The starting design is a helical minibinder of 80 residues that sits against a DUF1858 domain-containing protein from Methanosarcinales.

Starting design: SSKLARRATKLFDNYLIFKSQHLSSKEKIKKAKSLLKTRRDLMKELKAEGEDTEESRDFREFFRLLKKKIKKQLKKAKAN

Target: MPNNNKITGDMKIEEIVAMYPRSLSIFVRYDVGVDGCRCAPFSSLKEGAMIKGIDLDAILKDLNDLAARIDAKNLKRNEYEYTR

Modelled complex:
């Protein structure tokens, strides 16, 4: 059940990592390194989760929670830099 | 941190390629040791920056978990 919309199961894992490099800790924790995740240029998060038997909704929640925290910090930092 | 993030991403990509390859035991051992060296160097770089941020903690977790996965592959290769 994706909560944040930014990251979807149709996205390539490499796209997600490019947007949020901190997501590497999530991918390695879920062991989404089965052959279909990064070794093929067209592997999606959904495909990787399916192959590994991982709950797609669970990993999407973790990824989108991280994305939300990063985006919120960037907004605060931009506000601080502007008002200084 | 952008340079470190890019190198960490490349290391992870190289690990995934390594895991998928059909390599001899000797080739697996050699590549696993090379990946471990790169991981160690990047972890040392991260720790030398000295910041205890959420970002640095996430990358330290990534490097530690990746080490365990590479060592598992190395152990398998040596058992063959």
């Amino acid at each position: 059940m994706p909560n944040n919309n930014k990251i979807t199961g149709d996205m390539k894992i490499e796209e997600i990592v490019a947007m949020y490099p901190r997501s590497l800790s999530i991918f390695v924790r879920y062991d989404v390194g089965v052959d279909g995740c990064r070794c093929a240029p067209f592997s999606s998060l959904k495909e990787g989760a399916m192959i590994k038997g991982i709950d797609l909704d669970a990993i999407l929640k973790d990824l989108n929670d991280l994305a939300a925290r990063i985006d919120a910090k960037n907004l605060k930092r931009n506000e601080y830099e502007y008002t200084r | 941190s952008s340079k470190l993030a890019r190198r960490a991403t490349k290391l992870f990509d190289n690990y995934l390629i390594f895991k998928s390859q059909h390599l001899s035991s000797k080739e697996k051992i050699k590549k696993a040791k090379s990946l471990l060296k790169t991981r160690r160097d990047l972890m040392k770089e991260l720790k030398a920056e000295g910041e205890d941020t959420e970002e640095s903690r996430d990358f330290r977790e990534f490097f530690r978990l990746l080490k365990k996965k590479i060592k598992k592959q190395l152990k398998k290769a040596k058992a063959n």

All structures and binding effects described here are computed, and none is measured.

On binder helix 1, A5, T9 and F12 cover a nonpolar patch formed by target V17, P21, L24 and F27, while K19 pairs with target D31. On helix 3, F59, F62 and L65 lie along the target helix running from P21 to R29. Binder E54, D58 and E61 form salt bridges to that helix's arginines, and K69 forms one to target D31.

Each design is compared with the parent sequence, the best so far. Mutations are always in the binder.

Problem: What does T9→V/K19→R do to the starting design?

Solution: Predicted affinity increases, and this becomes the parent sequence. Valine replaces threonine's hydroxyl with a methyl and touches target P21 as well as V17. Arginine keeps the salt bridge to target D31 and adds one to D35, though it stays near the target's positive K52. Either mutation, or both, could explain the gain.

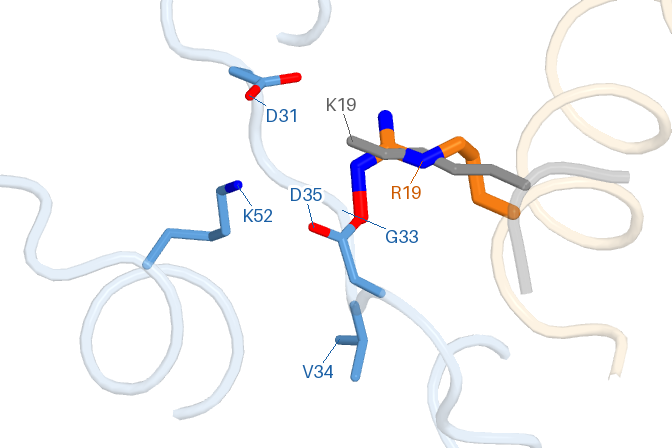
K19→R near target D31, D35 and K52, with the old side chain gray, the new one orange and target residues blue. Dashes in these pictures mark polar contacts in a single prediction; the discussion ignores those that don't recur across predictions.

Problem: How does L16→Q/D58→Y compare with this parent sequence?

Solution: It ranks far lower and cannot be placed reliably on the target. L16 only grazed target V32 and G33, whereas D58 paired with target R22. Tyrosine has no charge to offer there, a plausible cost.

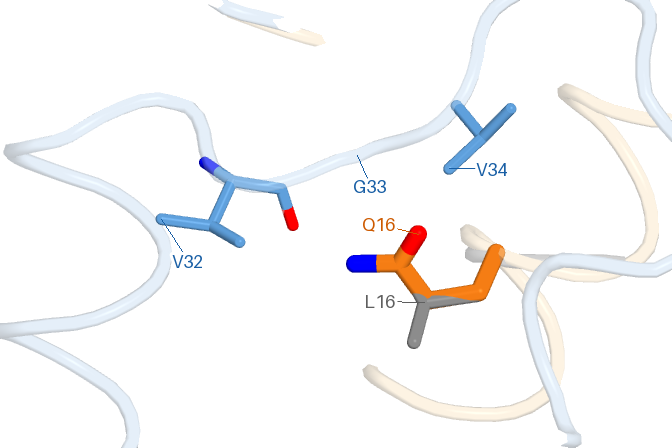
L16→Q overlaid on the parent pose, near target V32, G33 and V34.

Problem: What follows from R19→K/E55→Q?

Solution: Computed binding goes down sharply. Lysine bridges to target D31 but not D35, and residue 55 moves from target R22 to P21. The binder shifts, so A5 and V9 leave target P21 and F12 leaves target V17.

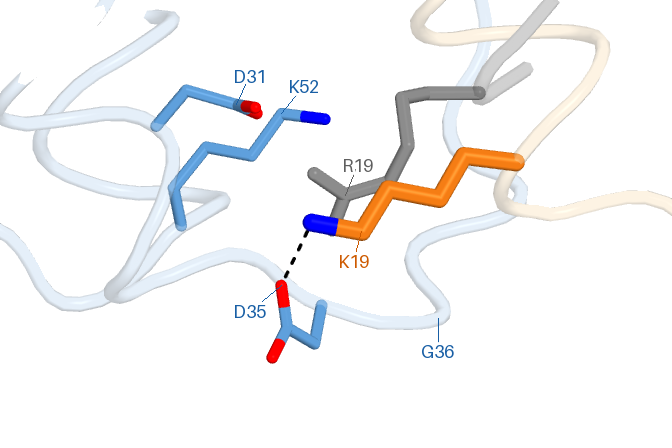
R19→K beside target D31, D35 and K52.

Problem: How does V9→E/L65→F fare?

Solution: The pair is computed to be highly unfavorable. Residue 9 keeps target V17 but loses P21, and residue 65 keeps target V28 but loses R29. A carboxylate probably suits the nonpolar patch poorly, since it gives up water without gaining a charged partner.

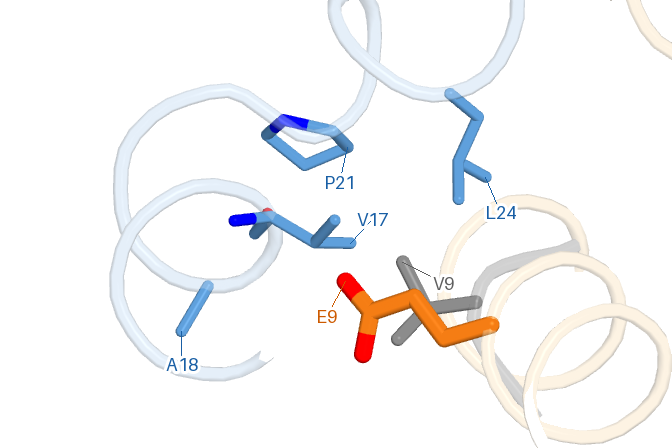
V9→E beside target V17, P21 and L24.

Problem: Where does F12→Y/F59→R rank?

Solution: It ranks much lower. Tyrosine gains a hydrogen bond to the backbone of target V32 but loses V17. F59 rested on target P21 and R22, while arginine hardly reaches P21. The new hydrogen bond apparently cannot repay the lost packing.

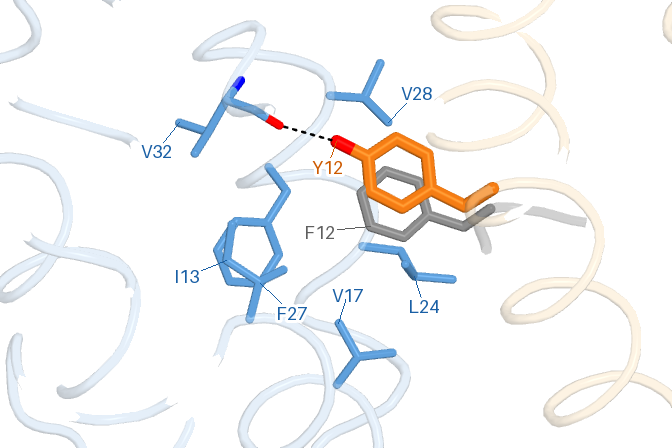
F12→Y among target V17, L24, F27, V28 and V32.

Problem: What is the effect of F12→L/E55→W?

Solution: Predicted affinity decreases greatly. The smaller leucine holds target F27 and V28 but not V17 or L24. Tryptophan trades target R22 for P21 and a hydrogen bond to the backbone of A18. In the shifted pose, binder R6 pairs with target E14, but R19 loses target D35.

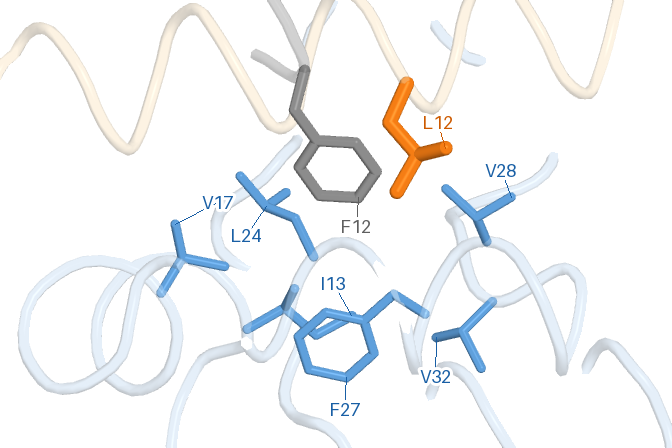
F12→L among target V17, L24, F27 and V28.

Problem: What happens with F12→S/L65→M?

Solution: Computed binding drops steeply, with no dependable model of the complex. Serine is probably too small and polar to replace a ring spanning target V17, L24, F27 and V28. Methionine's share, where leucine met target V28 and R29, cannot be separated.

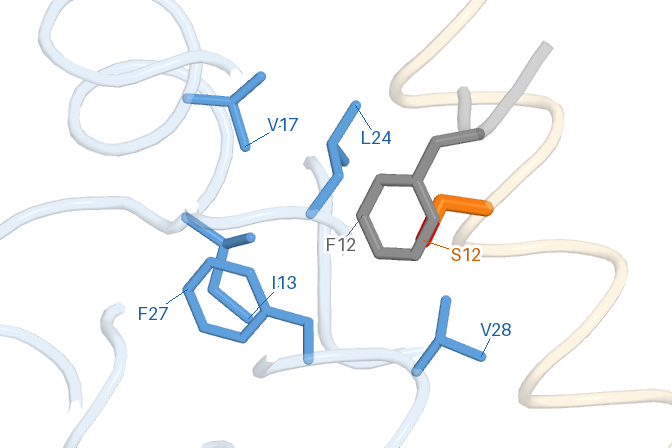
F12→S with target V17, L24, F27 and V28.

Problem: How does V9→R/R19→K compare?

Solution: It ranks lower. R9 touches target V17 and L24, presumably through its long hydrocarbon stem, but gives up P21. Lysine again lacks the bridge to target D35, and F12 slips off target V17.

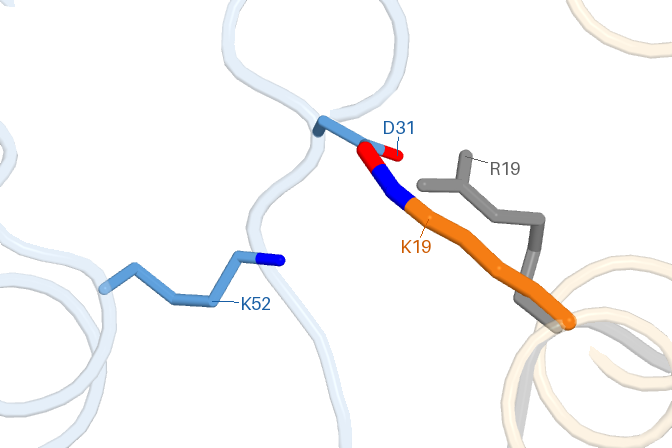
R19→K near target D31 and K52, with the parent overlaid on the new pose.

Problem: What does D58→E/F59→L do?

Solution: Predicted affinity falls a long way, and the binder's placement becomes uncertain. D58 and F59 together covered target P21 and R22. Charge and nonpolar character are both conserved, which suggests that length or shape matters here.

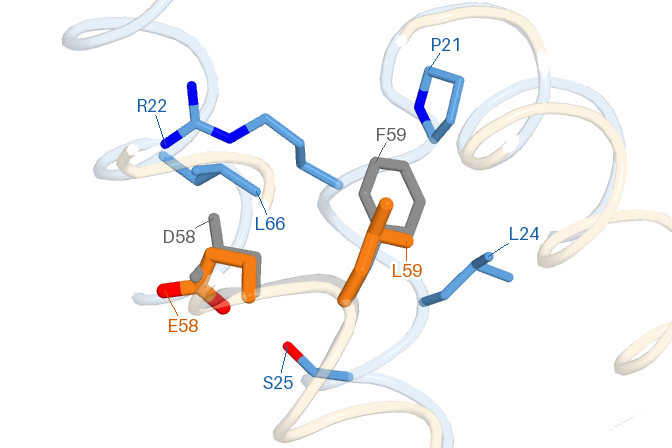
D58→E/F59→L overlaid on the parent pose, near target P21, R22 and S25.

Problem: How does D58→Q/E61→H turn out?

Solution: It is computed to be strongly unfavorable, and no trustworthy pose emerges. The original acids paired with target R22 and R29, so removing their charges plausibly weakens attraction to this positive stretch.

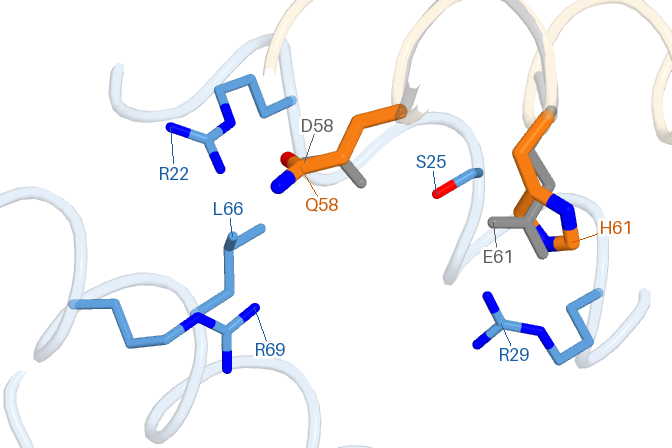
D58→Q/E61→H overlaid on the parent pose, near target R22, S25 and R29.

Problem: Where does E54→A/E61→L rank?

Solution: It ranks far below the parent sequence, with its docking unresolved. Neither nonpolar replacement can reproduce the salt bridges from E54 to target R22 and from E61 to target R29, which may explain the loss.

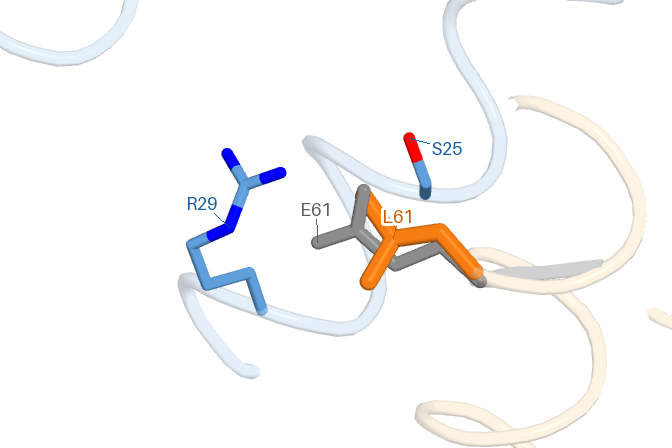
E61→L overlaid on the parent pose, near target S25 and R29.

Problem: What comes of R19→N/K69→H?

Solution: Computed binding is essentially unchanged, and the parent sequence stays. Both positions lose their salt bridges, but N19, H69 and binder Y15 now touch target V34, while H69 remains against target D31. New packing may offset the lost charge pairs.

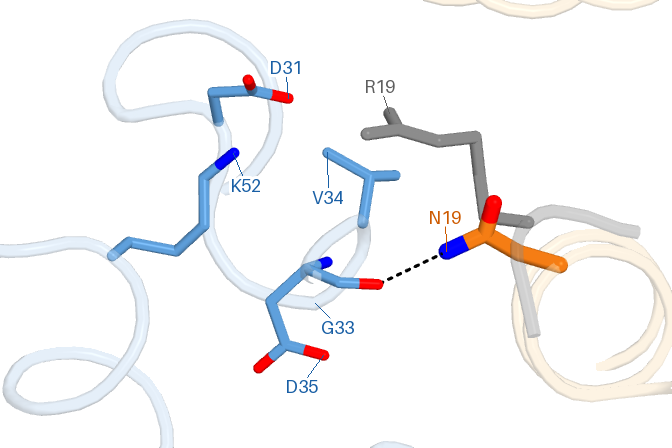
R19→N beside target D31, V34 and D35.

Problem: How does S20→G/E55→D fare?

Solution: Predicted affinity decreases markedly. D55 gains a salt bridge to target R22, but the binder shifts, separating V9 from target P21, F12 from target V17 and R19 from target D35. Serine only brushed target R38; glycine makes no lasting contact and might loosen helix 1.

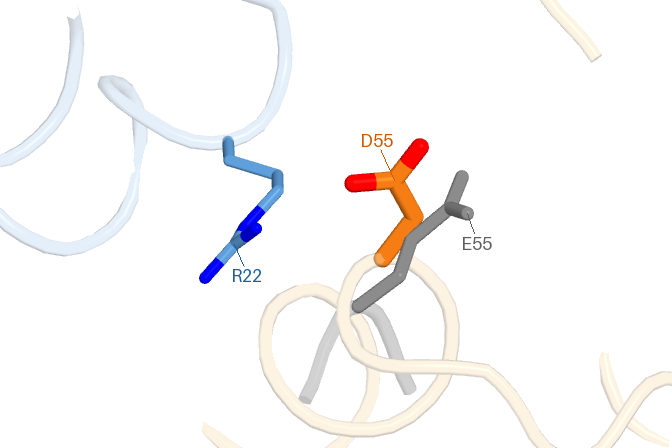
E55→D beside target R22.

Problem: What is the effect of E61→L/K69→Y?

Solution: Computed binding goes far down. Neither new side chain holds on to the target, so the bridges to target R29 and D31 disappear. The binder moves, with A5 and V9 leaving target P21. The original charges may help keep helix 3 aligned.

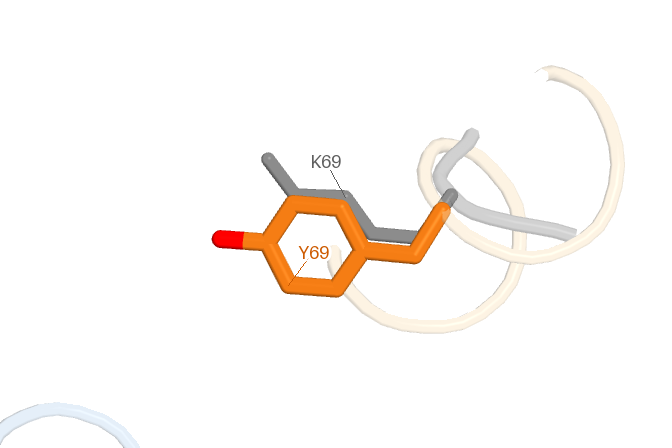
K69→Y with the parent overlaid on the new pose and no target residue close enough to draw.

Problem: What happens with A5→I/E54→D?

Solution: The design ranks much lower. Isoleucine still touches target P21, but the shorter acid loses target R22. As the pose shifts, F12 slides from target V17 and L24 toward D31 and V32. Added bulk, reduced reach or both could be responsible.

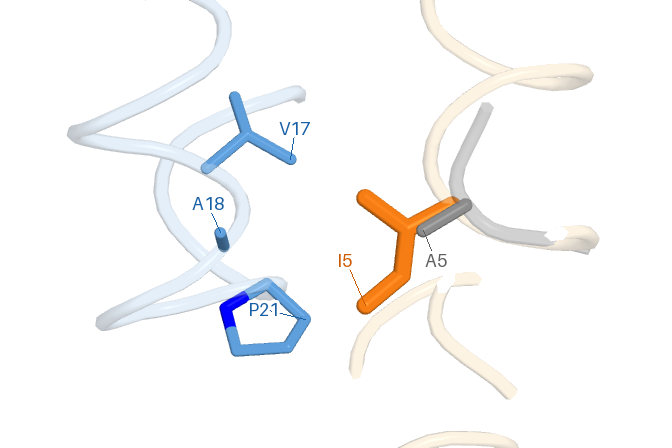
A5→I near target V17, A18 and P21, with the parent overlaid on the new pose.

Problem: How does F12→V/Y15→H compare?

Solution: It is computed to be very unfavorable, leaving the bound arrangement in doubt. Y15 only skimmed target D31, so the likelier cause is valine's short reach across the nonpolar patch that F12 covered.

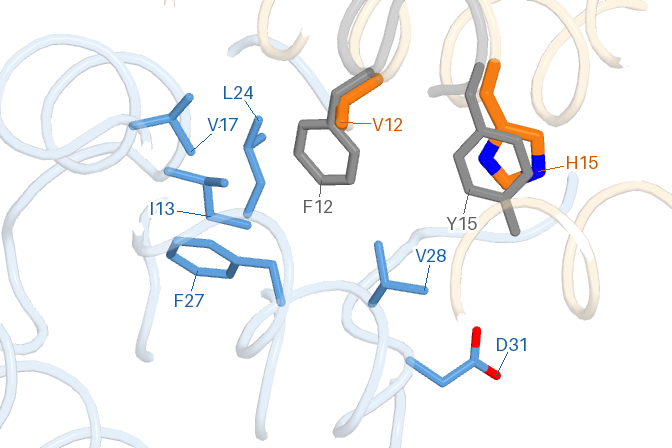
F12→V/Y15→H overlaid on the parent pose, near target V17, L24, F27 and D31.

Problem: What does V9→I/S20→A do?

Solution: Predicted affinity decreases sharply. Isoleucine keeps target V17 but loses P21, and F12 loses target V17, although E54 gains a bridge to target K73. Alanine, like serine, scarcely meets target R38. The fit around position 9 may be too close for an extra carbon.

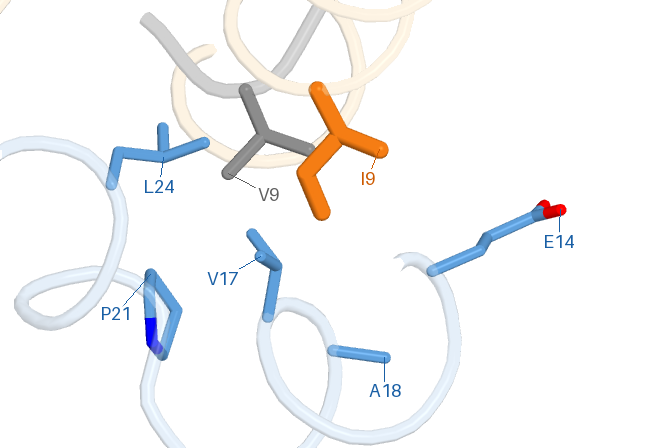
V9→I beside target V17, P21 and L24.

Problem: How does E49→A/K69→R fare?

Solution: Computed binding goes up, and both mutations are kept. Arginine preserves lysine's salt bridge to target D31 and adds hydrogen bonds to the backbone of target V28 and R29, as its branched tip can serve several acceptors. That is a plausible source of the gain. Position 49, on helix 2, has no stable target contact before or after, but an indirect contribution remains possible.

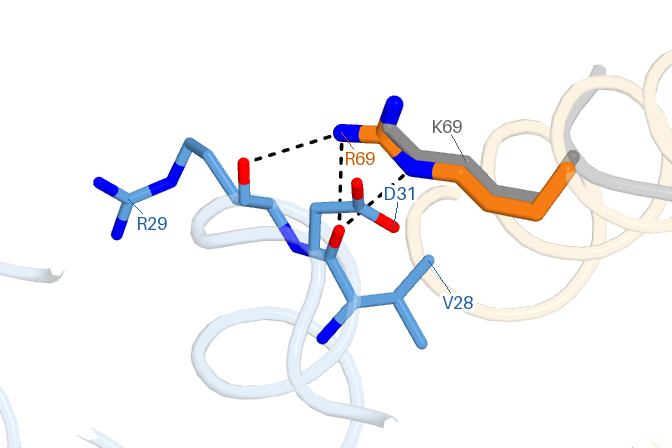
K69→R beside target V28, R29 and D31.

The best design carries T9→V/K19→R/E49→A/K69→R. It ranks far higher than the start, and its interface is predicted with confidence.

Final design: SSKLARRAVKLFDNYLIFRSQHLSSKEKIKKAKSLLKTRRDLMKELKAAGEDTEESRDFREFFRLLKKRIKKQLKKAKAN

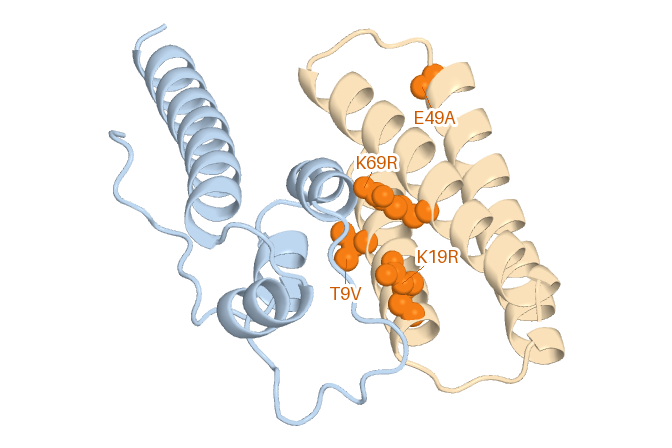
The final complex, with the target pale blue, the binder pale orange and the side chains that differ from the start as orange spheres.

Against this target, the predictions favor a closely fitted nonpolar center bordered by complementary charges. On binder helix 1, that means small A5 and compact V9 against target P21, and F12 across target V17, L24, F27 and V28. On helix 3, F59, F62 and L65 continue the packing, although F62 is never varied.

At one edge, the predictions favor acids at binder positions 54 and 58 facing target R22, with E55 and E61 retained nearby. At the other, they favor arginines at 19 and 69 facing the target's acidic D31–D35 loop and adjacent backbone, though N19 with H69 ranks about level with R19 and K69. In the final model, binder Q73 and K76 also engage target D35, and H22 meets target G36.

The predictions argue against replacing F12 or F59, enlarging or charging position 9, and removing or resizing the helix 3 acids. Because mutations come in pairs, these preferences are inferences about single positions. An added salt bridge or hydrogen bond is no assurance of higher predicted affinity when packing on target V17 and P21 is lost.